# Reworking a nanobody against a Rhizobacter DUF4440 protein

The target was a DUF4440 domain-containing protein from an unclassified Rhizobacter, possibly one domain of it: MTPDAWNFPSADERQRIDAVLETYTSSVSAGDSQRFESQLLDLKIPFSGVWSELPASANLVTIQDYAGFRKSIFESGKQFKQRFSNIRIEQVGSVAQVSLDYETALKDAAFDGKGWKVLHLLKVDGRWKIASEFFTRYPR

The starting nanobody had this sequence: QVQLVESGGGLVQVGGSLRLSCVVSGSDFSNSDVGWYRQAPGKRREMVADIAFFGFRDYAGSVKGRFTISRDNAKKTSYLQMNNVKPEDTGVYYCRLNSDRDYWGQGTQVTVSS

The predicted pose of the binder on its target:
């Protein structure tokens, strides 16, 4: 048994986790909250972050949750586009951690700025579900 | 009970600067979007700027590059920095909080004079 088999996904598990990430960005870009929410373990999971350009006092003081994300992304009347890159995945059994770079913009705008997010996934009934997200974003 | 209190309005000369503040109480501010709208006499209220709970900023084309929206979650406050103001920026500026429903402040007057 090699150590990398212990905490890294098999090719098949990588593909399943990649599908969750593809659904994430495609659902955001399509404005499809039902498809996005099908990838979540629960609608009350943490979705919290900070913006690095803000003073520490101006940033997060409490855990934010998915309801705020839903309002901004799916219920604001705005159309977004989003993409991920530099995806790193670690997995042990039914638990996975994903880190990645992301870019989000209004549909008709250029991407401006970059973010980093960490997702925690749990495998439930053979399917990977997002259990939490933490993020930070930088303006250019 | 949610309350939004705008301040910082007043008279400003063309090309000048002004900073508006909106203090929010009685809400989960960190999980809400906050924005600024304005209304000139005889015109419809229009979006000026908003900032999402995750910090994404959006601006009306007429103010892009001149105005900056920000938020301070610890103080439950949003700011609108107005630079290089123009006569068409004159109006009543309203803070909006998008939480379980829309909440609006009572407004603060901005008057741009030549």
């Amino acid at each position: 048994m090699t150590p990398d088999a212990w905490n890294f996904p098999s090719a098949d598990e990588r593909q399943r986790i990649d599908a969750v990430l593809e659904t994430y960005t495609s659902s955001v870009s399509a404005g499809d909250s039902q498809r996005f929410e099908s990838q979540l373990l629960d609608l009350k999971i943490p979705f919290s972050g900070v913006w690095s350009e803000l003073p520490a006092s101006a940033n997060l003081v409490t855990i934010q949750d998915y309801a705020g994300f839903r309002k901004s992304i799916f219920e604001s009347g705005k159309q977004f586009k989003q993409r991920f890159s530099n995806i790193r995945i670690e997995q042990v059994g039914s638990v996975a951690q994903v880190s990645l770079d992301y870019e989000t913009a209004l549909k008709d705008a250029a991407f401006d700025g970059k973010g980093w997010k960490v997702l925690h996934l749990l495998k439930v009934d053979g399917r990977w579900k997002i259990a939490s997200e933490f993020f930070t974003r930088y303006p250019r | 009970q949610v309350q939004l209190v705008e301040s910082g309005g007043g008279l400003v000369q063309v090309g000048g600067s002004l900073r508006l503040s909106c203090v929010v109480s009685g809400s989960d501010f960190s999980n809400s979007d906050v924005g600024w709208y304005r209304q000139a006499p005889g015109k419809r209220r229009e979006m000026v700027a908003d900032i999402a709970f995750f910090g994404f900023r959006d601006y009306a084309g007429s103010v892009k590059g001149r105005f900056t929206i920000s938020r301070d979650n610890a103080k439950k406050t949003s700011y609108l920095q107005m630079n290089n103001v123009k006569p068409e920026d004159t109006g009543v500026y309203y803070c909006r909080l998008n939480s379980d429903r829309d909440y609006w402040g009572q407004g603060t007057q901005v008057t741009v004079s030549s």

Residues are numbered sequentially along each chain, not by an antibody scheme. All structures and outcomes were computed, and none was confirmed by experiment.

The site centered on a target helix bearing G68, F69, K71, S72 and I73. Around it lay loop residues W51, E53, Q64 and K78, and strand residues F80, A105, L106 and F135. The binder's CDR2 laid three phenylalanines on this surface, flanked by salt bridges, while CDR1 and CDR3 added hydrogen bonds. Every substitution below was made in the binder, on the best design so far, called the current lead.

## CDR2 and its CDR1 neighbors

The first mutant combined D50L and F54Y, and was predicted to underperform the starting design by a wide margin. Binder D50 had formed a salt bridge with target K78, while F54 had packed on target S72, I73 and F135. Leucine cannot pair with a lysine's charge, and tyrosine brings a hydroxyl to a largely nonpolar patch. Either could have hurt, but the mutant had no reliable pose to examine.

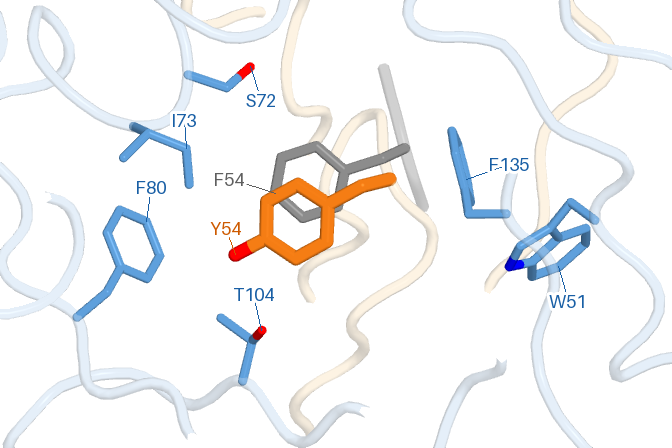
F54Y near target W51, S72, I73 and F135, with the old side chain in gray, the new one in orange and target residues in blue. Dashes in these pictures mark polar contacts in a single prediction; the discussion ignores those that don't recur across predictions.

In the D33Y and G55I mutant, predicted binding was diminished. Binder D33 had hydrogen-bonded to target S72, and G55 had only grazed target W51. Both substitutions added bulk, so crowding was plausible, though the complex was too uncertain to implicate either.

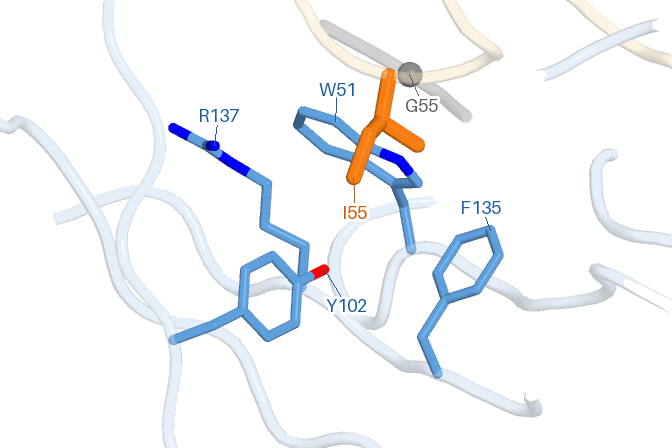
G55I, laid onto the earlier design's pose, near target W51, Y102, F135 and R137.

With A52R, the binder was modelled to hold the target far less firmly. The small alanine had made only glancing contact with target S72, and no dependable pose emerged for the arginine. A long, charged side chain apparently did not suit the interface as it then stood.

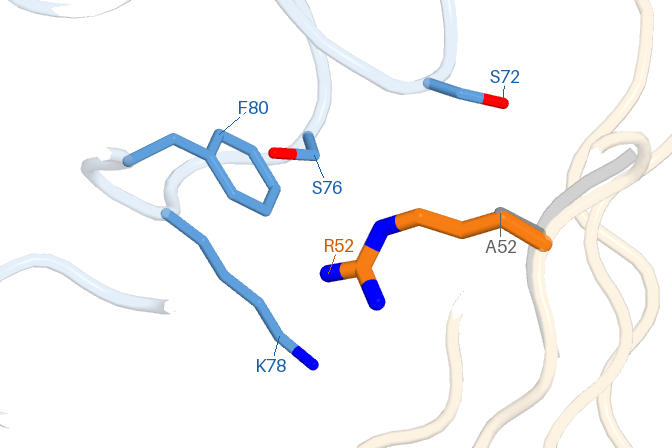
A52R beside target S72, S76, K78 and F80.

When N31S was put into the binder, predicted affinity fell. N31 had packed on target Q64 and hydrogen-bonded to both the backbone and side chain of target D65. The shorter serine may have lost these contacts with nothing to compensate, although its placement was unresolved.

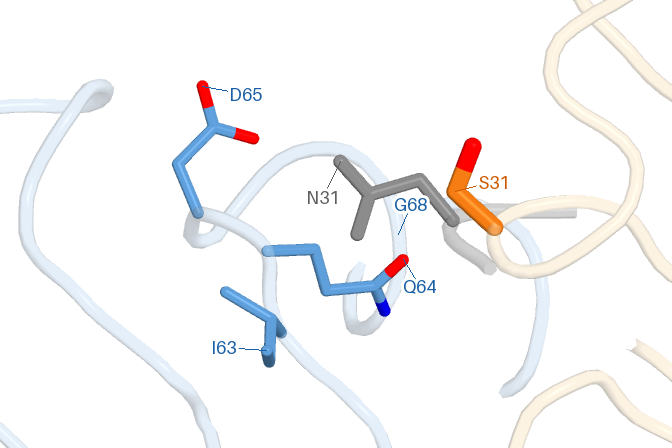
N31S near target I63, Q64, D65 and G68.

Given F54L, the mutant was expected to fall far short of the current lead, and it could not be placed with confidence. Leucine kept the hydrophobic character but gave up the ring. This suggested that the surface formed by target I73 and F135 needed phenylalanine's size or flat shape.

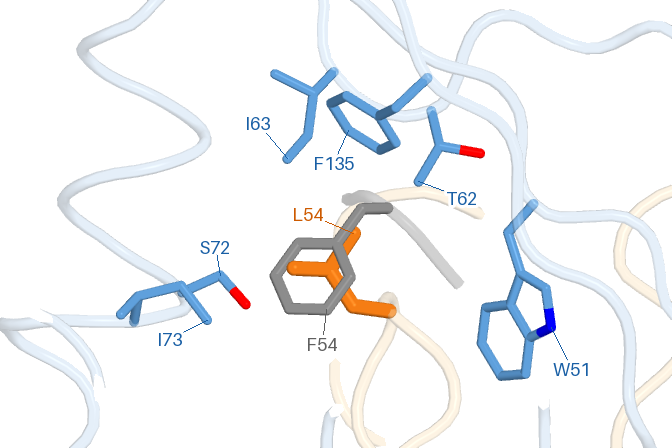
F54L among target W51, S72, I73 and F135.

Pairing F54Y with R57V was predicted to underperform the current lead, again without a trustworthy pose. Valine removed the charge that binder R57 had used in a salt bridge with target E53. Both mutants carrying F54Y had also given up a salt bridge, so the cost of the tyrosine itself remained unknown.

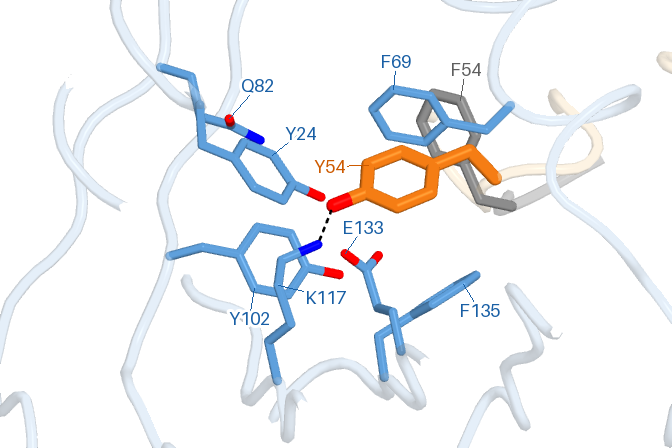
F54Y with target Y24, F69, Y102, E133 and F135.

In the G55T mutant, computed binding was sharply diminished and the docking was uncertain. The glycine's faint contact with target W51 did not explain so large a loss. Glycine permits backbone angles that other residues resist, so it may have shaped the turn between binder F54 and F56.

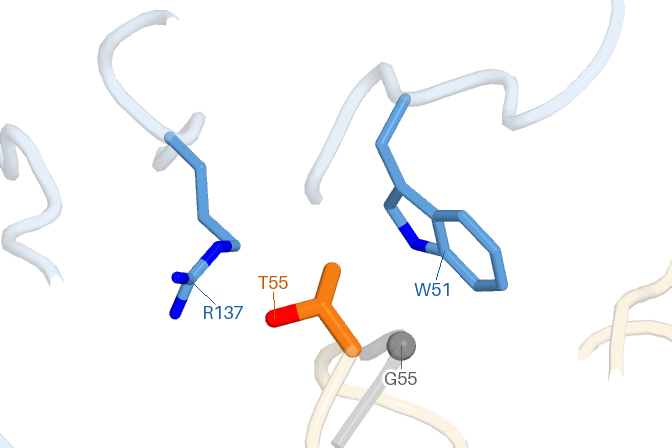
G55T next to target W51 and R137.

## The strand surface, the helix and K78

With F56L and S99G, the binder was predicted to hold the target more firmly, and this mutant became the current lead. Binder F56 had packed on target F80, A105 and L106, whereas leucine kept only F80 and A105. In CDR3, G99 retained the hydrogen bond to target K71, which used the binder's backbone and needed no side chain. These contacts did not explain the gain, and neither substitution could be credited alone.

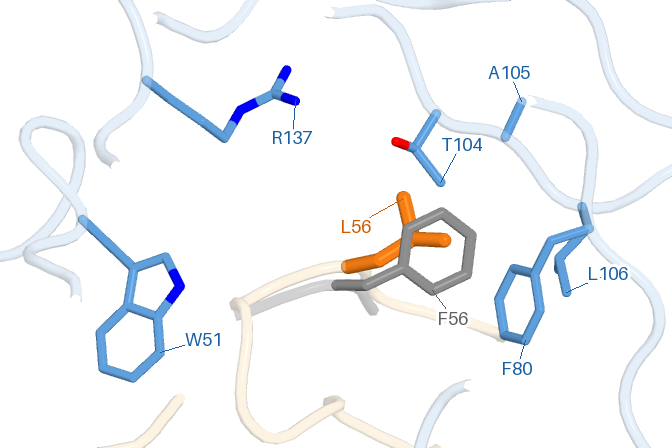
F56L against target F80, T104, A105 and L106.

When D50R was introduced, predicted affinity dropped steeply and no convincing pose remained. The substitution replaced the acidic partner of target K78 with a positive charge. Together with the earlier D50L mutant, this suggested that the salt bridge was worth keeping.

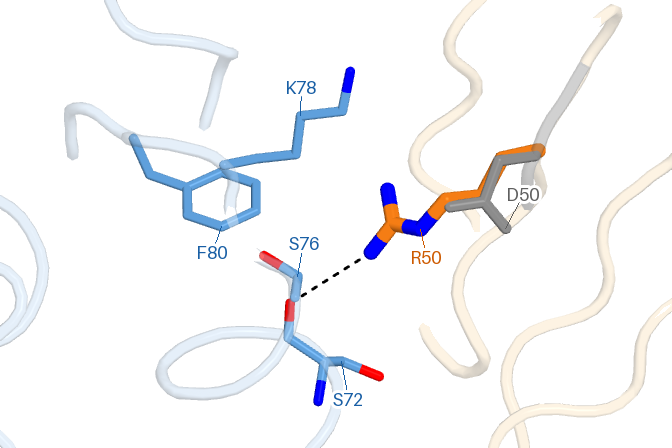
D50R near target S72, S76, K78 and F80.

Given F54S and N98A, the mutant was expected to bind far more weakly than the current lead, with its position on the target unsettled. Binder F54 had been packing on target S72, I73, F80 and F135, while N98 had merely brushed target K71. Loss of the ring was the likelier cause, in keeping with F54L, but N98A could have contributed.

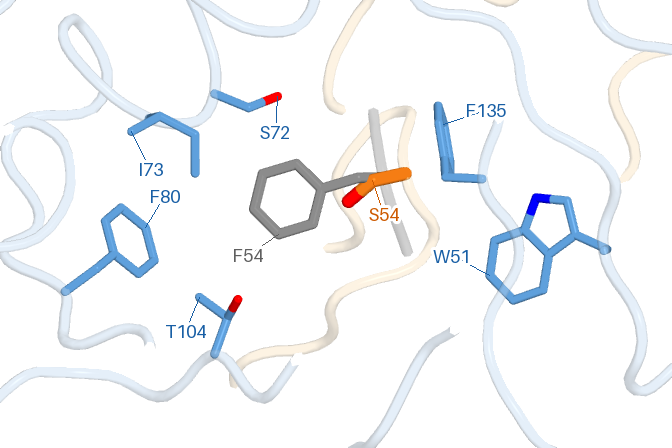
F54S among target W51, I73, F80 and F135.

## Around Q64 and S72

The combination of N31S and F53Y was predicted to outperform the current lead by a wide margin, and it took over that role. Binder S31 gave up the asparagine's packing on target Q64 and its bond to D65, and instead bonded to Q64 through its own backbone. Y53 kept the ring's contacts with target Q64, F69 and S72, left G68, reached T62 and F135, and made a backbone hydrogen bond to W51.

Elsewhere, binder L56 gained packing on target T104, L106 and R137. Binder S30 lost its bond to target Q64, F54 came off target S72, and binder D72 came off target A58. The whole interface seemed to have settled differently. Since N31S alone had scored poorly earlier, the tyrosine or the pairing probably drove the gain.

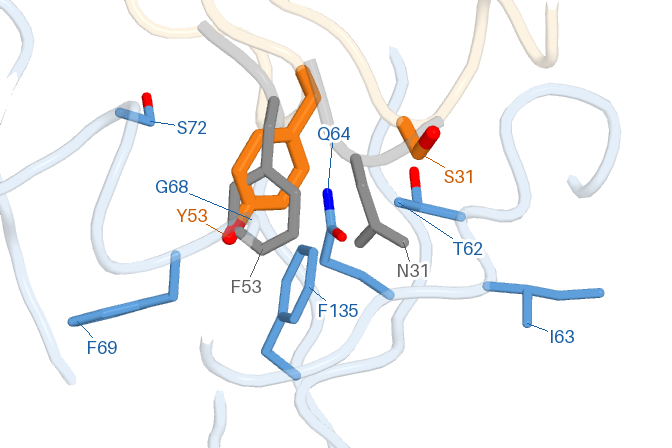
F53Y and N31S beside target T62, Q64, F69, S72 and F135.

In the Y53K and R57F mutant, predicted binding was greatly diminished and no pose was credible. Lysine put a flexible, charged chain where a ring had met target F69 and F135, and phenylalanine removed the salt bridge to target E53. Either loss might have been enough.

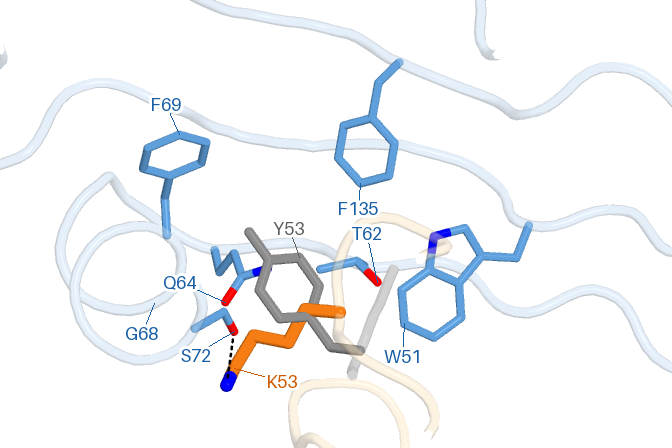
Y53K near target T62, Q64, F69 and F135.

With A52R, now made in the current lead, the binder was computed to hold the target more firmly, and the substitution was carried forward. Where alanine had scarcely reached target S72, arginine hydrogen-bonded to its backbone. The gain came despite a like charge nearby at target K78, and despite losing the contacts of binder Y53 with target W51 and binder L56 with target R137.

The same substitution had fared very badly in the starting design. The intervening changes may have created room for the arginine, while binder D50 and D58 perhaps offset its charge. A substitution rejected in one background can be worth retesting in another.

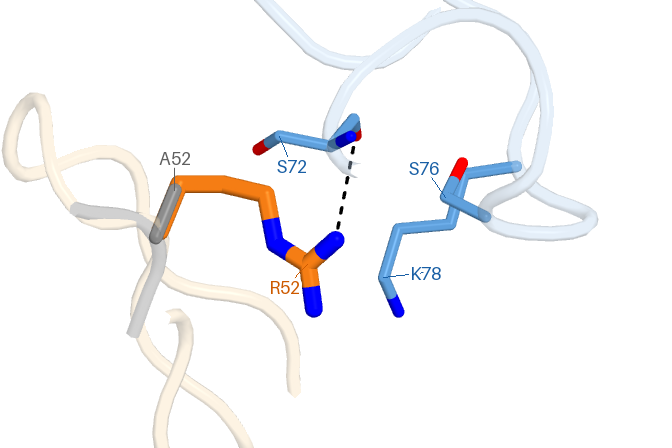
A52R beside target S72, S76 and K78.

When D33E was put into the binder, predicted affinity fell sharply and the pose became unreliable. Glutamate kept the charge but added a methylene group. The hydrogen bond and packing of binder D33 on target S72 therefore seemed to depend on aspartate's short reach.

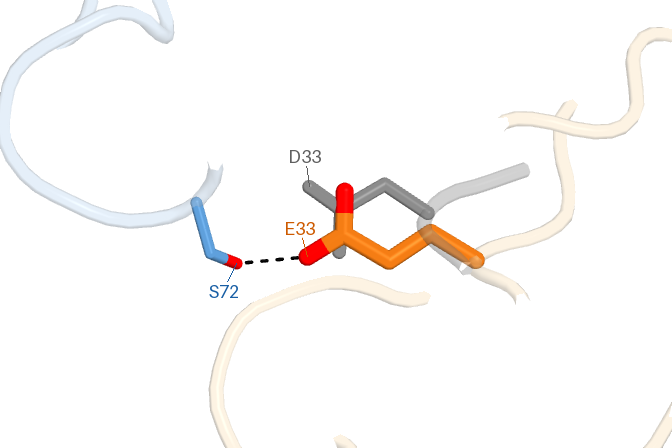
D33E next to target S72.

Given Y53F, the mutant was expected to fall well below the current lead. Phenylalanine still packed on target T62, Q64, F69, S72 and F135, and binder S30 even gained a backbone hydrogen bond to T62. This single substitution showed that the tyrosine hydroxyl mattered to the prediction in this background, though the contacts did not reveal why.

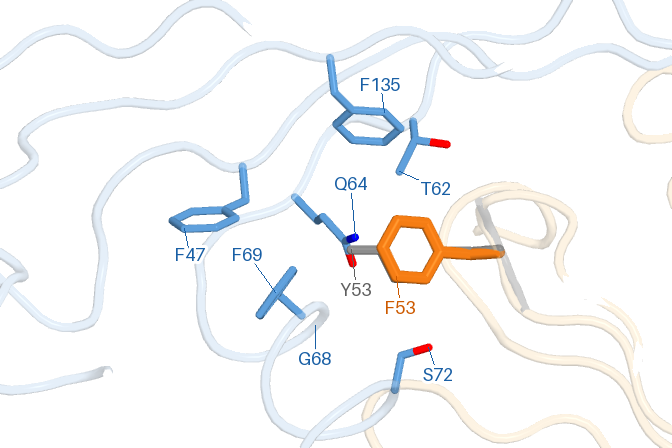
Y53F among target T62, Q64, F69, S72 and F135.

## The CDR1 edge and the CDR2 turn

Together, S30T and S31H were predicted to underperform the current lead. Binder H31 packed on target S48 and Q64 and hydrogen-bonded to the backbone of G49, but the serine's backbone bond to Q64 was gone. Position 30 traded light contact with target L60, V61 and T62 for a light touch on G49, and binder Y53 lost target T62. The larger side chains may have shifted CDR1 and disturbed the tyrosine.

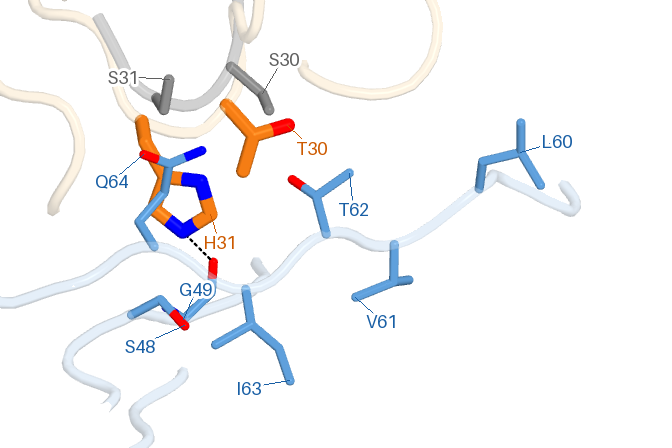
S31H and S30T near target S48, G49, T62 and Q64.

In the S31R and G55D mutant, modelled binding was strongly diminished. Binder R31 packed on target Q64 and bonded to the backbone of T62, replacing the serine's bond to Q64. D55 packed on target W51 and R137 and formed a salt bridge with R140. However, binder Y53 lost target T62 and F54 lost target F135. New peripheral contacts apparently could not repay the disturbed aromatic packing.

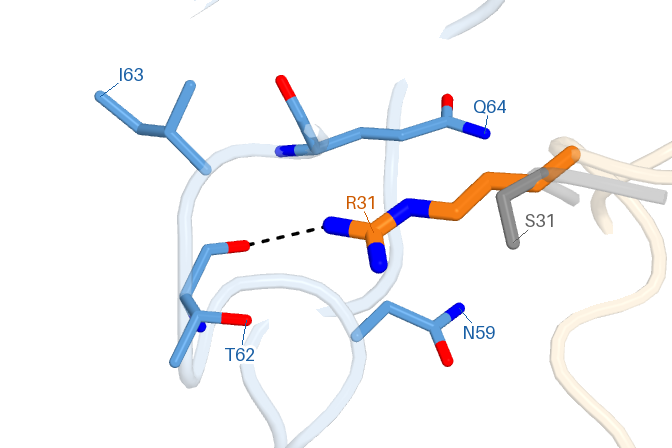
S31R beside target N59, T62, I63 and Q64.

## The assembled interface

The best design carried N31S, A52R, F53Y, F56L and S99G. It had a confidently modelled interface and was predicted to bind far better than the starting nanobody.

Its sequence was: QVQLVESGGGLVQVGGSLRLSCVVSGSDFSSSDVGWYRQAPGKRREMVADIRYFGLRDYAGSVKGRFTISRDNAKKTSYLQMNNVKPEDTGVYYCRLNGDRDYWGQGTQVTVSS

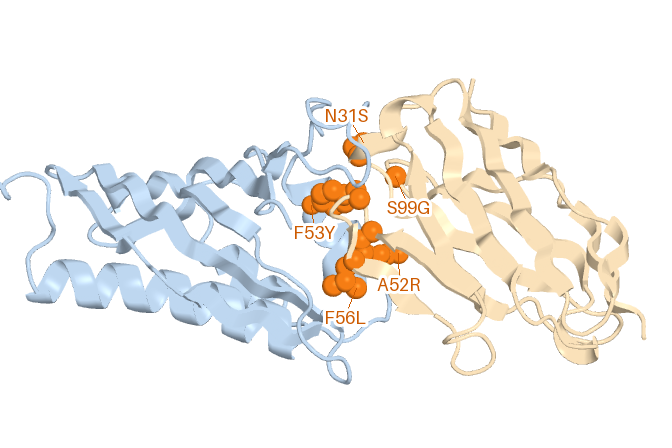
The final complex, with the target in pale blue, the binder in pale orange and side chains that differ from the start as orange spheres.

For this target, the predictions favored an aromatic pair in CDR2: tyrosine at binder position 53 against target T62, Q64, F69, S72 and F135, and phenylalanine at 54 against I73 and F135. Glycine was preferred at 55, and leucine at 56 fitted the strand surface from target F80 and T104 to L106.

Around that core, the favored design kept a short acid at binder position 33 for target S72, acids at 50 and 58 for target K78, and arginine at 57 for target E53. Serine at 31 worked alongside Y53, and arginine at 52 helped only once other substitutions were in place. The predictions argued against shrinking F54, removing the Y53 hydroxyl, lengthening D33, reversing the charge of D50, or adding bulk at 55 and around 31.